Biochemist: The target is the phosphatase YbjI from Enterobacteriaceae: MREQDIRFVVASGNQYYQLISFFPEVANEIAFVAENGGWVVNAGDDVFNCQMPKDHFHAVIDFLQTLPEIEIIACGKRSAYTLNRYHDELKAVAAKYYHRLELVDDFNNLDDAILSLALTCPII

The starting minibinder is: DYSRRLWVKLSPVRDANGKLKESILAVYSGGKNPVEVIVPASEDFSVELRRTKDGTSLIFRLGKDVVTITVDKNGKVTKSLRERPSQ

Computed backbone of the complex, before any changes:
Amino acid sequence: MREQDIRFVVASGNQYYQLISFFPEVANEIAFVAENGGWVVNAGDDVFNCQMPKDHFHAVIDFLQTLPEIEIIACGKRSAYTLNRYHDELKAVAAKYYHRLELVDDFNNLDDAILSLALTCPII
Amino acid sequence: DYSRRLWVKLSPVRDANGKLKESILAVYSGGKNPVEVIVPASEDFSVELRRTKDGTSLIFRLGKDVVTITVDKNGKVTKSLRERPSQ
Repeated sequence: MREQDIRFVVASGNQYYQLISFFPEVANEIAFVAENGGWVVNAGDDVFNCQMPKDHFHAVIDFLQTLPEIEIIACGKRSAYTLNRYHDELKAVAAKYYHRLELVDDFNNLDDAILSLALTCPII
Repeated sequence: DYSRRLWVKLSPVRDANGKLKESILAVYSGGKNPVEVIVPASEDFSVELRRTKDGTSLIFRLGKDVVTITVDKNGKVTKSLRERPSQ
């Protein structure tokens, strides 16, 4: 819906697919600034996204995976991705915030544009 | 207790020419509002995890800048200011 200008904007750090689930009646009529500005969708039209370069993404992932206490969620445009081998507690937390979430065996060859990374480690 | 974990979101930011302008690091502990750090764009990027007697640290190296995020045993998050490398 457009009433002369973009008048309704939802801005959040959350995944685009989660945000639209909160506004099912008007999702195709308003604007979303998802992923802390990493993805802008206006009335269903993909306007902007900020992608990690593929070589940079893989270098960061390769380095982080040398740290066994770290668990990673790759936050992509089509979906979020995390590993089958990670703790079930991670998968449960991830499902709360990522309405599109795929469990994969590795982060290699993801057919997606990666917008950000989330990582977690024990405080201990 | 899985709820006692440090969560960090790393988001690249590009300028109008598509160049990496800065990175936003958002650190979440215990479900509180995140501690955010904005660092300048860098060609070099690395992350180290260090565990000390008093807590856990993530050390981000972004070119000449070093940002250390430390979470103590009680969940308190602190950040260290940027350090100039000795090079």

Structural biologist: Every structure and outcome here is a computed prediction, with no experimental confirmation.

Biochemist: The first trial combines p.Leu6Ser and p.Arg51Lys in the binder. What happens?

Structural biologist: Leu6 pairs its backbone with target Cys121 and rests against it, while Arg51 forms a salt bridge with target Glu69 and touches Ile124. The variant ranks far lower than the start, which remains our reference. It cannot be placed reliably; lost hydrophobic contact may contribute, but either change could be responsible.

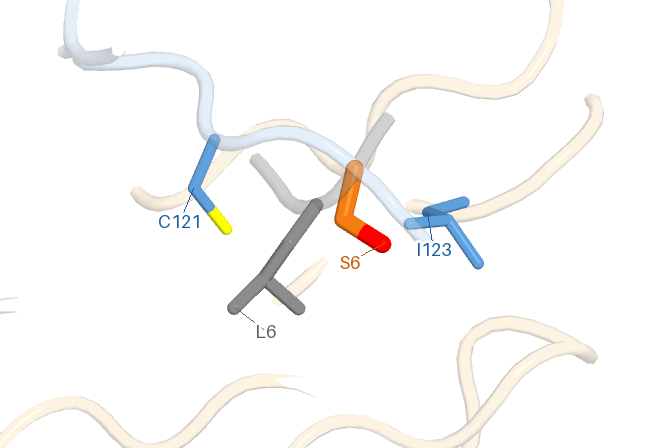
The binder's p.Leu6Ser near target Cys121 and Ile123, with the old side chain gray, the new one orange and target residues blue. Here and below, any dashes link polar atoms that lie close in one sampled model; a bond that most other predictions lack is treated as absent in the text.

Biochemist: What about p.Leu6Lys with p.Val47Tyr?

Structural biologist: Leu6 lies against target Cys121, and Val47 against target Phe63. The pair is predicted to destabilize the complex greatly, leaving no dependable binding arrangement. Charge and extra bulk may suit these nonpolar contacts poorly.

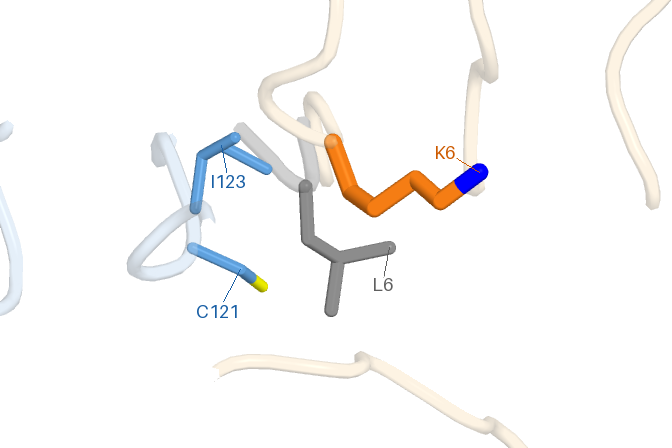
The binder's p.Leu6Lys beside target Cys121 and Ile123.

Biochemist: And p.Leu49Phe with p.Arg51Met?

Structural biologist: From the binder's fourth strand, Leu49 touches target Cys121 and Arg51 pairs with target Glu69. This design ranks lower. Its placement is uncertain, so crowding by the ring and loss of the salt bridge are only possibilities.

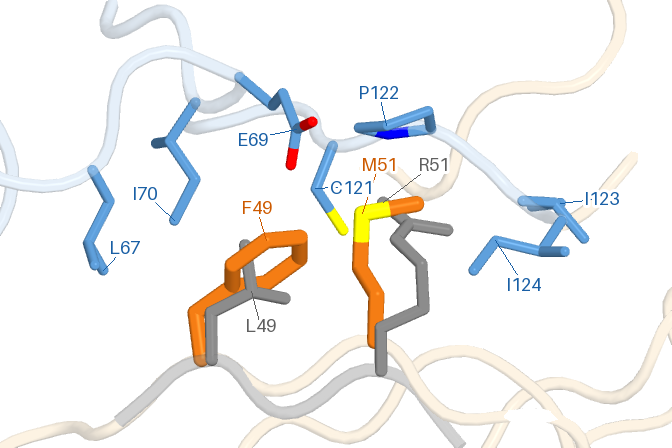
The binder's p.Leu49Phe and p.Arg51Met near target Glu69, Cys121 and Ile124.

Biochemist: How does p.Glu48Asp fare?

Structural biologist: Glu48, on that same strand, has no persistent target contact. The ranking hardly moves. Aspartate keeps the charge and likewise finds no partner.

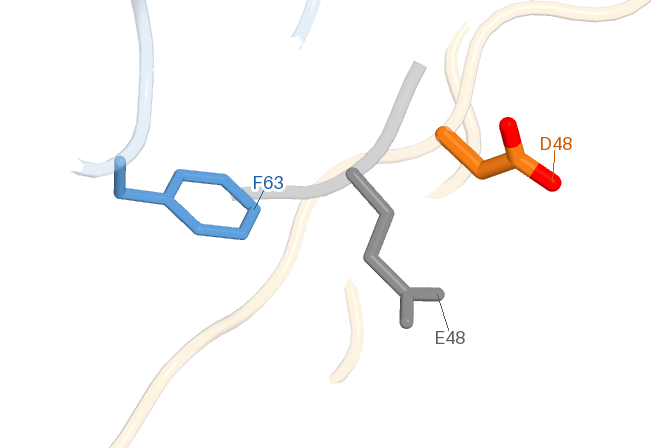
The binder's p.Glu48Asp with target Phe63.

Biochemist: What does p.Arg51His do?

Structural biologist: It replaces the arginine that meets target Glu69 and Ile124. The modelled interface improves, and this becomes the reference. His51 hydrogen-bonds to Glu69, keeps the Ile124 contact and reaches target Pro122. A compact polar ring seems to fit well enough to make the salt bridge dispensable.

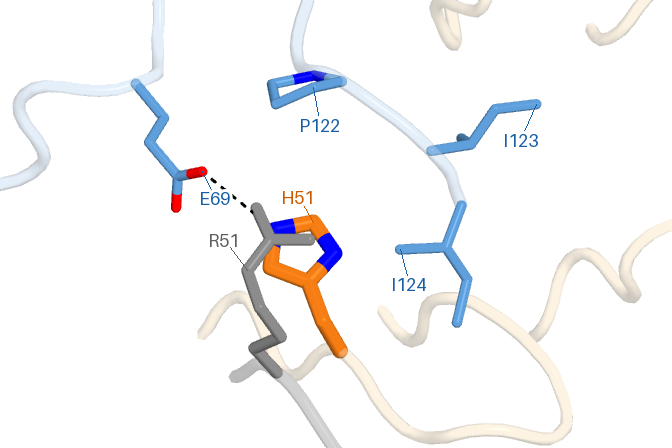
The binder's p.Arg51His among target Glu69, Pro122 and Ile124.

Biochemist: What follows from p.Glu43Pro?

Structural biologist: Glu43 sits in a binder loop without a steady target partner. The change is predicted to stabilize the complex greatly and is carried forward. Pro43 settles against target His56, and binder Leu10 gains contact with target Val60. The benefit may come from the new packing or from removing a negative charge near target Asp55.

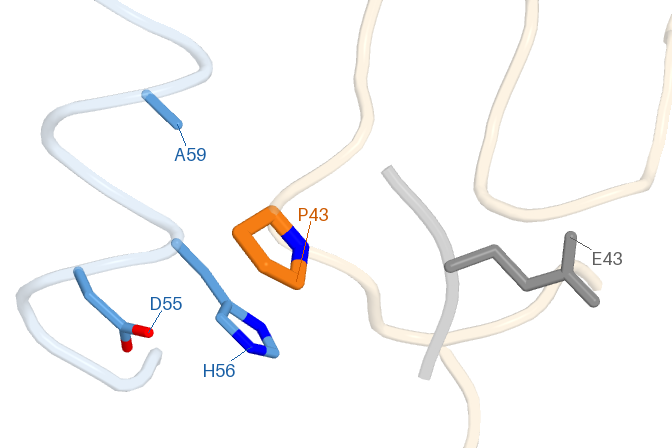
The binder's p.Glu43Pro near target Asp55, His56 and Ala59, with the old binder overlaid on the new pose.

Biochemist: How about p.Glu22Leu together with p.Arg61Phe?

Structural biologist: Neither original residue, on the second and fifth strands respectively, consistently touches the target. The pair ranks higher, and both join the reference. Leu22 grazes target Met52, while Phe61 has no lasting contact. Binder Leu10 trades target Val60 for Leu119, and binder Pro12 and Tyr28 gain target Gln51 and Ile123, though binder Arg14 loses target Phe48. A subtle reseating may explain the gain, which I cannot assign to either change.

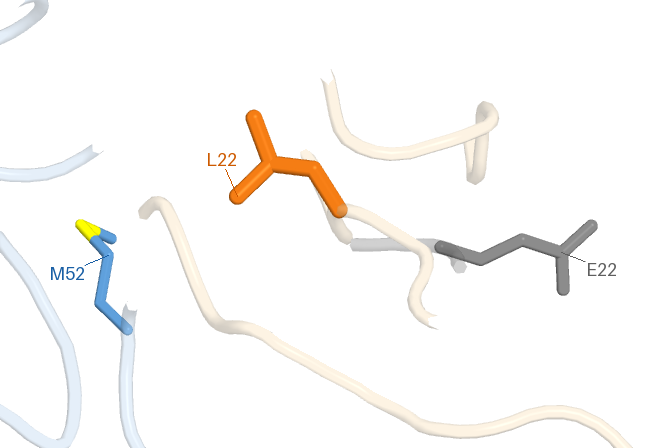
The binder's p.Glu22Leu beside target Met52.

Biochemist: What happens with p.Arg5Asn?

Structural biologist: Arg5, on the first strand, hydrogen-bonds to target Thr120 and lies along Thr120, Cys121 and Pro122. The result is level with the reference, so arginine stays. Asn5 still bonds to Thr120 and adds a bond to the Cys121 backbone, perhaps offsetting packing lost here and elsewhere.

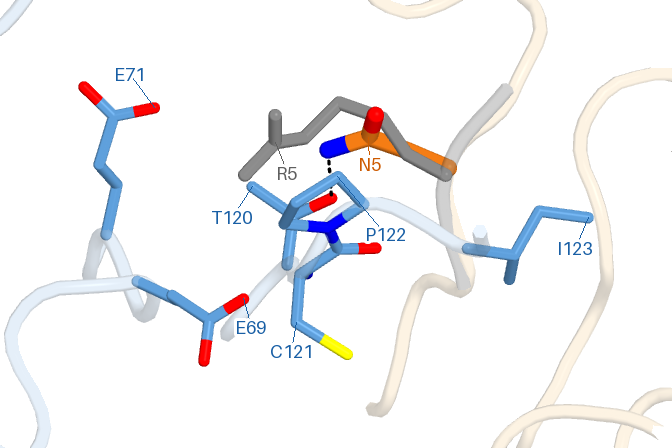
The binder's p.Arg5Asn alongside target Thr120, Cys121 and Pro122.

Biochemist: And p.Val8Gly combined with p.Leu10Lys?

Structural biologist: Val8 and Leu10 form backbone hydrogen bonds with target Leu119 and Leu117 respectively, and both lean on Leu119. The modelled interface deteriorates sharply. The binder sits differently, with neither new residue holding a target contact. Glycine favors strands poorly and lysine brings charge to a nonpolar patch, so together they probably disrupt the strand pairing.

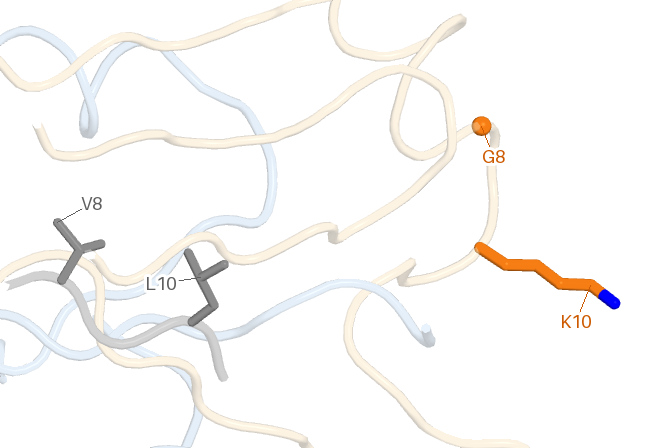
The binder's p.Val8Gly and p.Leu10Lys, with the old binder overlaid on the new pose and no target residue near enough to draw.

Biochemist: What of p.Tyr2Asn with p.Val13Phe?

Structural biologist: Tyr2, in a loop, hydrogen-bonds to target Glu71 and touches His87, Glu89 and Leu90; Val13 only brushes target Cys50. Predicted stability is about the same, and neither change is kept. Asn2 loses those contacts and Phe13 remains marginal. New interactions, including a salt bridge from binder Arg5 to target Glu71, may compensate.

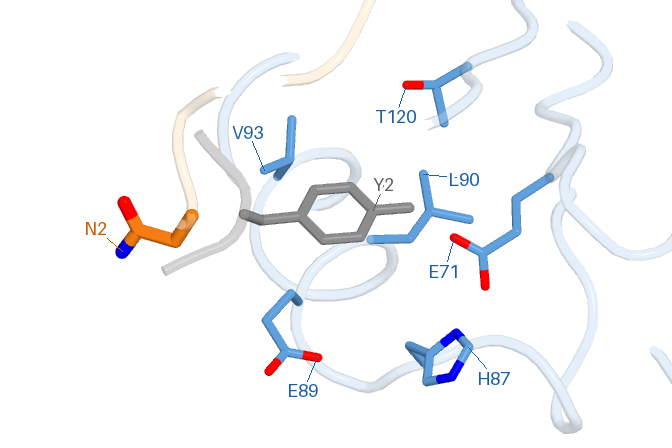
The binder's p.Tyr2Asn near target Glu71, His87, Glu89 and Leu90.

Biochemist: How does p.Val13Ser compare?

Structural biologist: Valine here has just that glancing contact with target Cys50. The ranking is essentially unchanged, and the reference stands. Serine also skims Cys50, suggesting that size and polarity matter little at this edge.

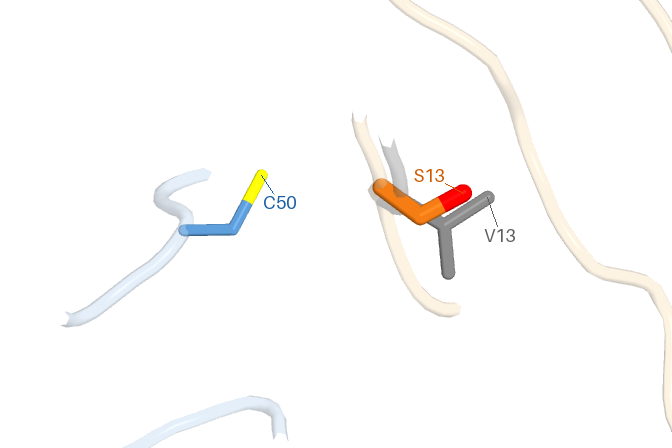
The binder's p.Val13Ser beside target Cys50.

Biochemist: And p.Ser11Asp?

Structural biologist: Ser11, on the first strand, lightly touches target Leu115 and Ser116. The modelled interface holds steady, so serine stays. Aspartate additionally grazes target Glu35 and Asn36, apparently too lightly for its charge to matter.

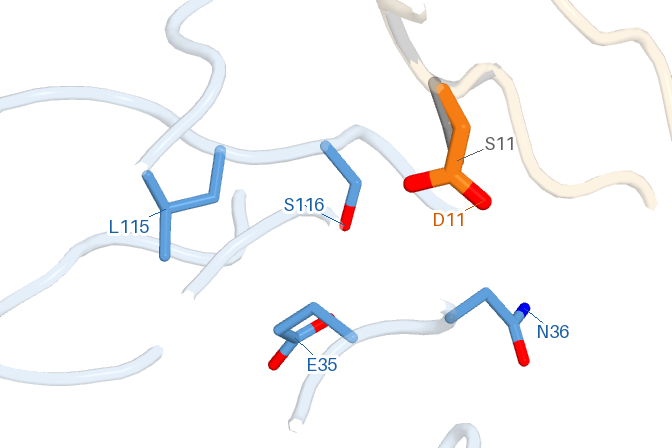
The binder's p.Ser11Asp near target Glu35, Asn36, Leu115 and Ser116.

Biochemist: What comes of p.Trp7Phe plus p.Tyr28Ile?

Structural biologist: Trp7 covers target Leu90, Val93 and Thr120, and Tyr28 meets target Ile123. The pair ranks about level and is not adopted. Phe7 loses Leu90 but retains the others, and Ile28 still reaches Ile123. Smaller hydrophobic side chains appear to preserve enough packing.

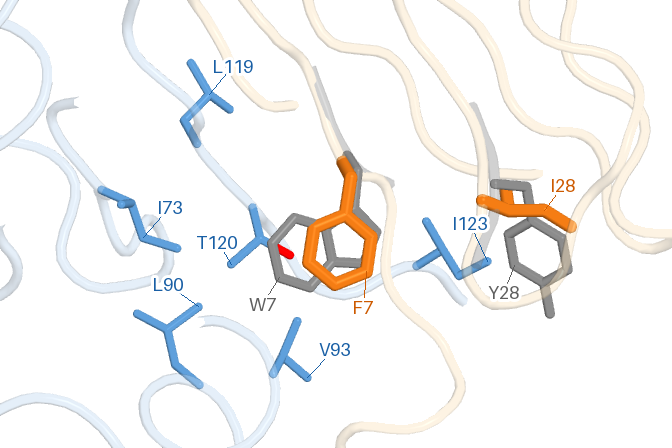
The binder's p.Trp7Phe and p.Tyr28Ile with target Leu90, Val93, Thr120 and Ile123.

Biochemist: What does p.Val47Tyr do alone?

Structural biologist: Val47 rests on target Phe63. The change is predicted to destabilize the complex. Tyrosine keeps Phe63 and reaches target Leu64, Leu67 and Ile70, but binder Phe45 loses Phe63 and Leu64. The larger ring probably gains its contacts by displacing a useful neighbor.

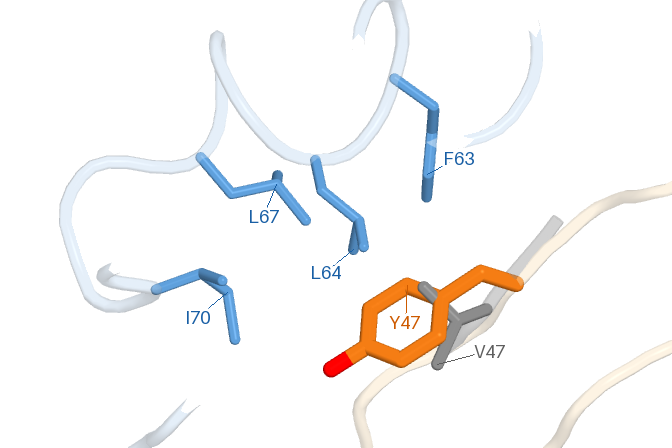
The binder's p.Val47Tyr among target Phe63, Leu64, Leu67 and Ile70.

Biochemist: How about p.Ala16Pro with p.Pro43Thr?

Structural biologist: Both lie in loops, Ala16 without a regular partner and Pro43 against target His56. There is no appreciable difference in rank, and the reference stays. Pro16 makes no steady contact, while Thr43 touches target Asp55 and His56. The earlier gain may therefore owe more to replacing glutamate than to proline's rigidity.

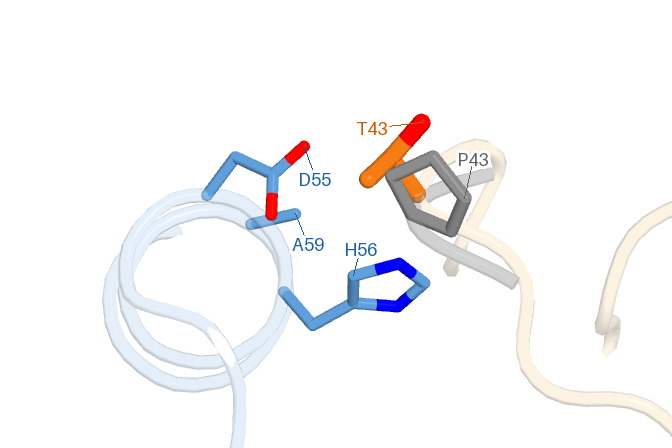
The binder's p.Pro43Thr near target Asp55, His56 and Ala59.

Biochemist: And p.Arg5Lys with p.Phe60Tyr?

Structural biologist: Arg5 bonds to the side chain and backbone of target Thr120, whereas Phe60 scarcely reaches target Leu119. The modelled interface deteriorates. Lys5 touches target Thr120 and Pro122 without those hydrogen bonds, and binder Leu6 loses its Thr120 bond and Cys121 packing. Tyr60 stays peripheral. Looser strand pairing is a plausible cause, though either change may contribute.

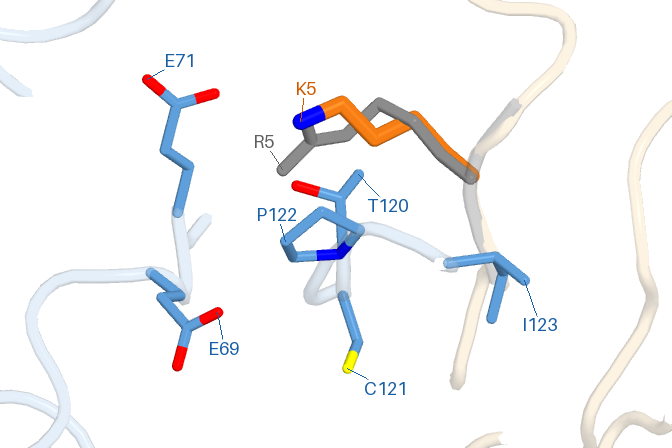
The binder's p.Arg5Lys alongside target Thr120, Cys121 and Pro122.

Biochemist: Which design is best overall?

Structural biologist: The one carrying p.Glu22Leu, p.Glu43Pro, p.Arg51His and p.Arg61Phe. It ranks far higher than the start, with a confidently predicted interface.

Its sequence is: DYSRRLWVKLSPVRDANGKLKLSILAVYSGGKNPVEVIVPASPDFSVELRHTKDGTSLIFFLGKDVVTITVDKNGKVTKSLRERPSQ

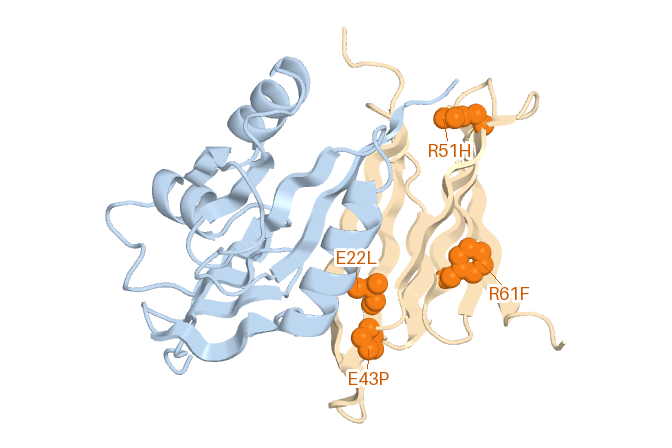
The final complex, with the target pale blue, the binder pale orange and side chains that differ from the start as orange spheres.

Biochemist: So what does this target want from a binder?

Structural biologist: The predictions favor a strand whose backbone pairs with target Leu117, Leu119 and Cys121, with hydrophobic side chains at binder positions 6, 8 and 10. Position 5 suits a hydrogen-bonding partner for target Thr120, such as arginine or asparagine, and position 7 accepts either aromatic residue tried.

Alongside that strand, they favor histidine at binder position 51 against target Glu69, and a compact uncharged residue at 43 against target His56. Binder Phe45 and a small Val47 share target Phe63, while binder Leu49 meets target Cys121. Hydrophobic residues at binder positions 22 and 61 help as a pair, and positions 2, 11, 13, 16, 28 and 48 appear tolerant.

They argue against bulk at binder position 47 and, on evidence from paired changes only, against polar residues or glycine at the strand's hydrophobic positions. Extra contacts seem worth little when they cost a neighbor its packing.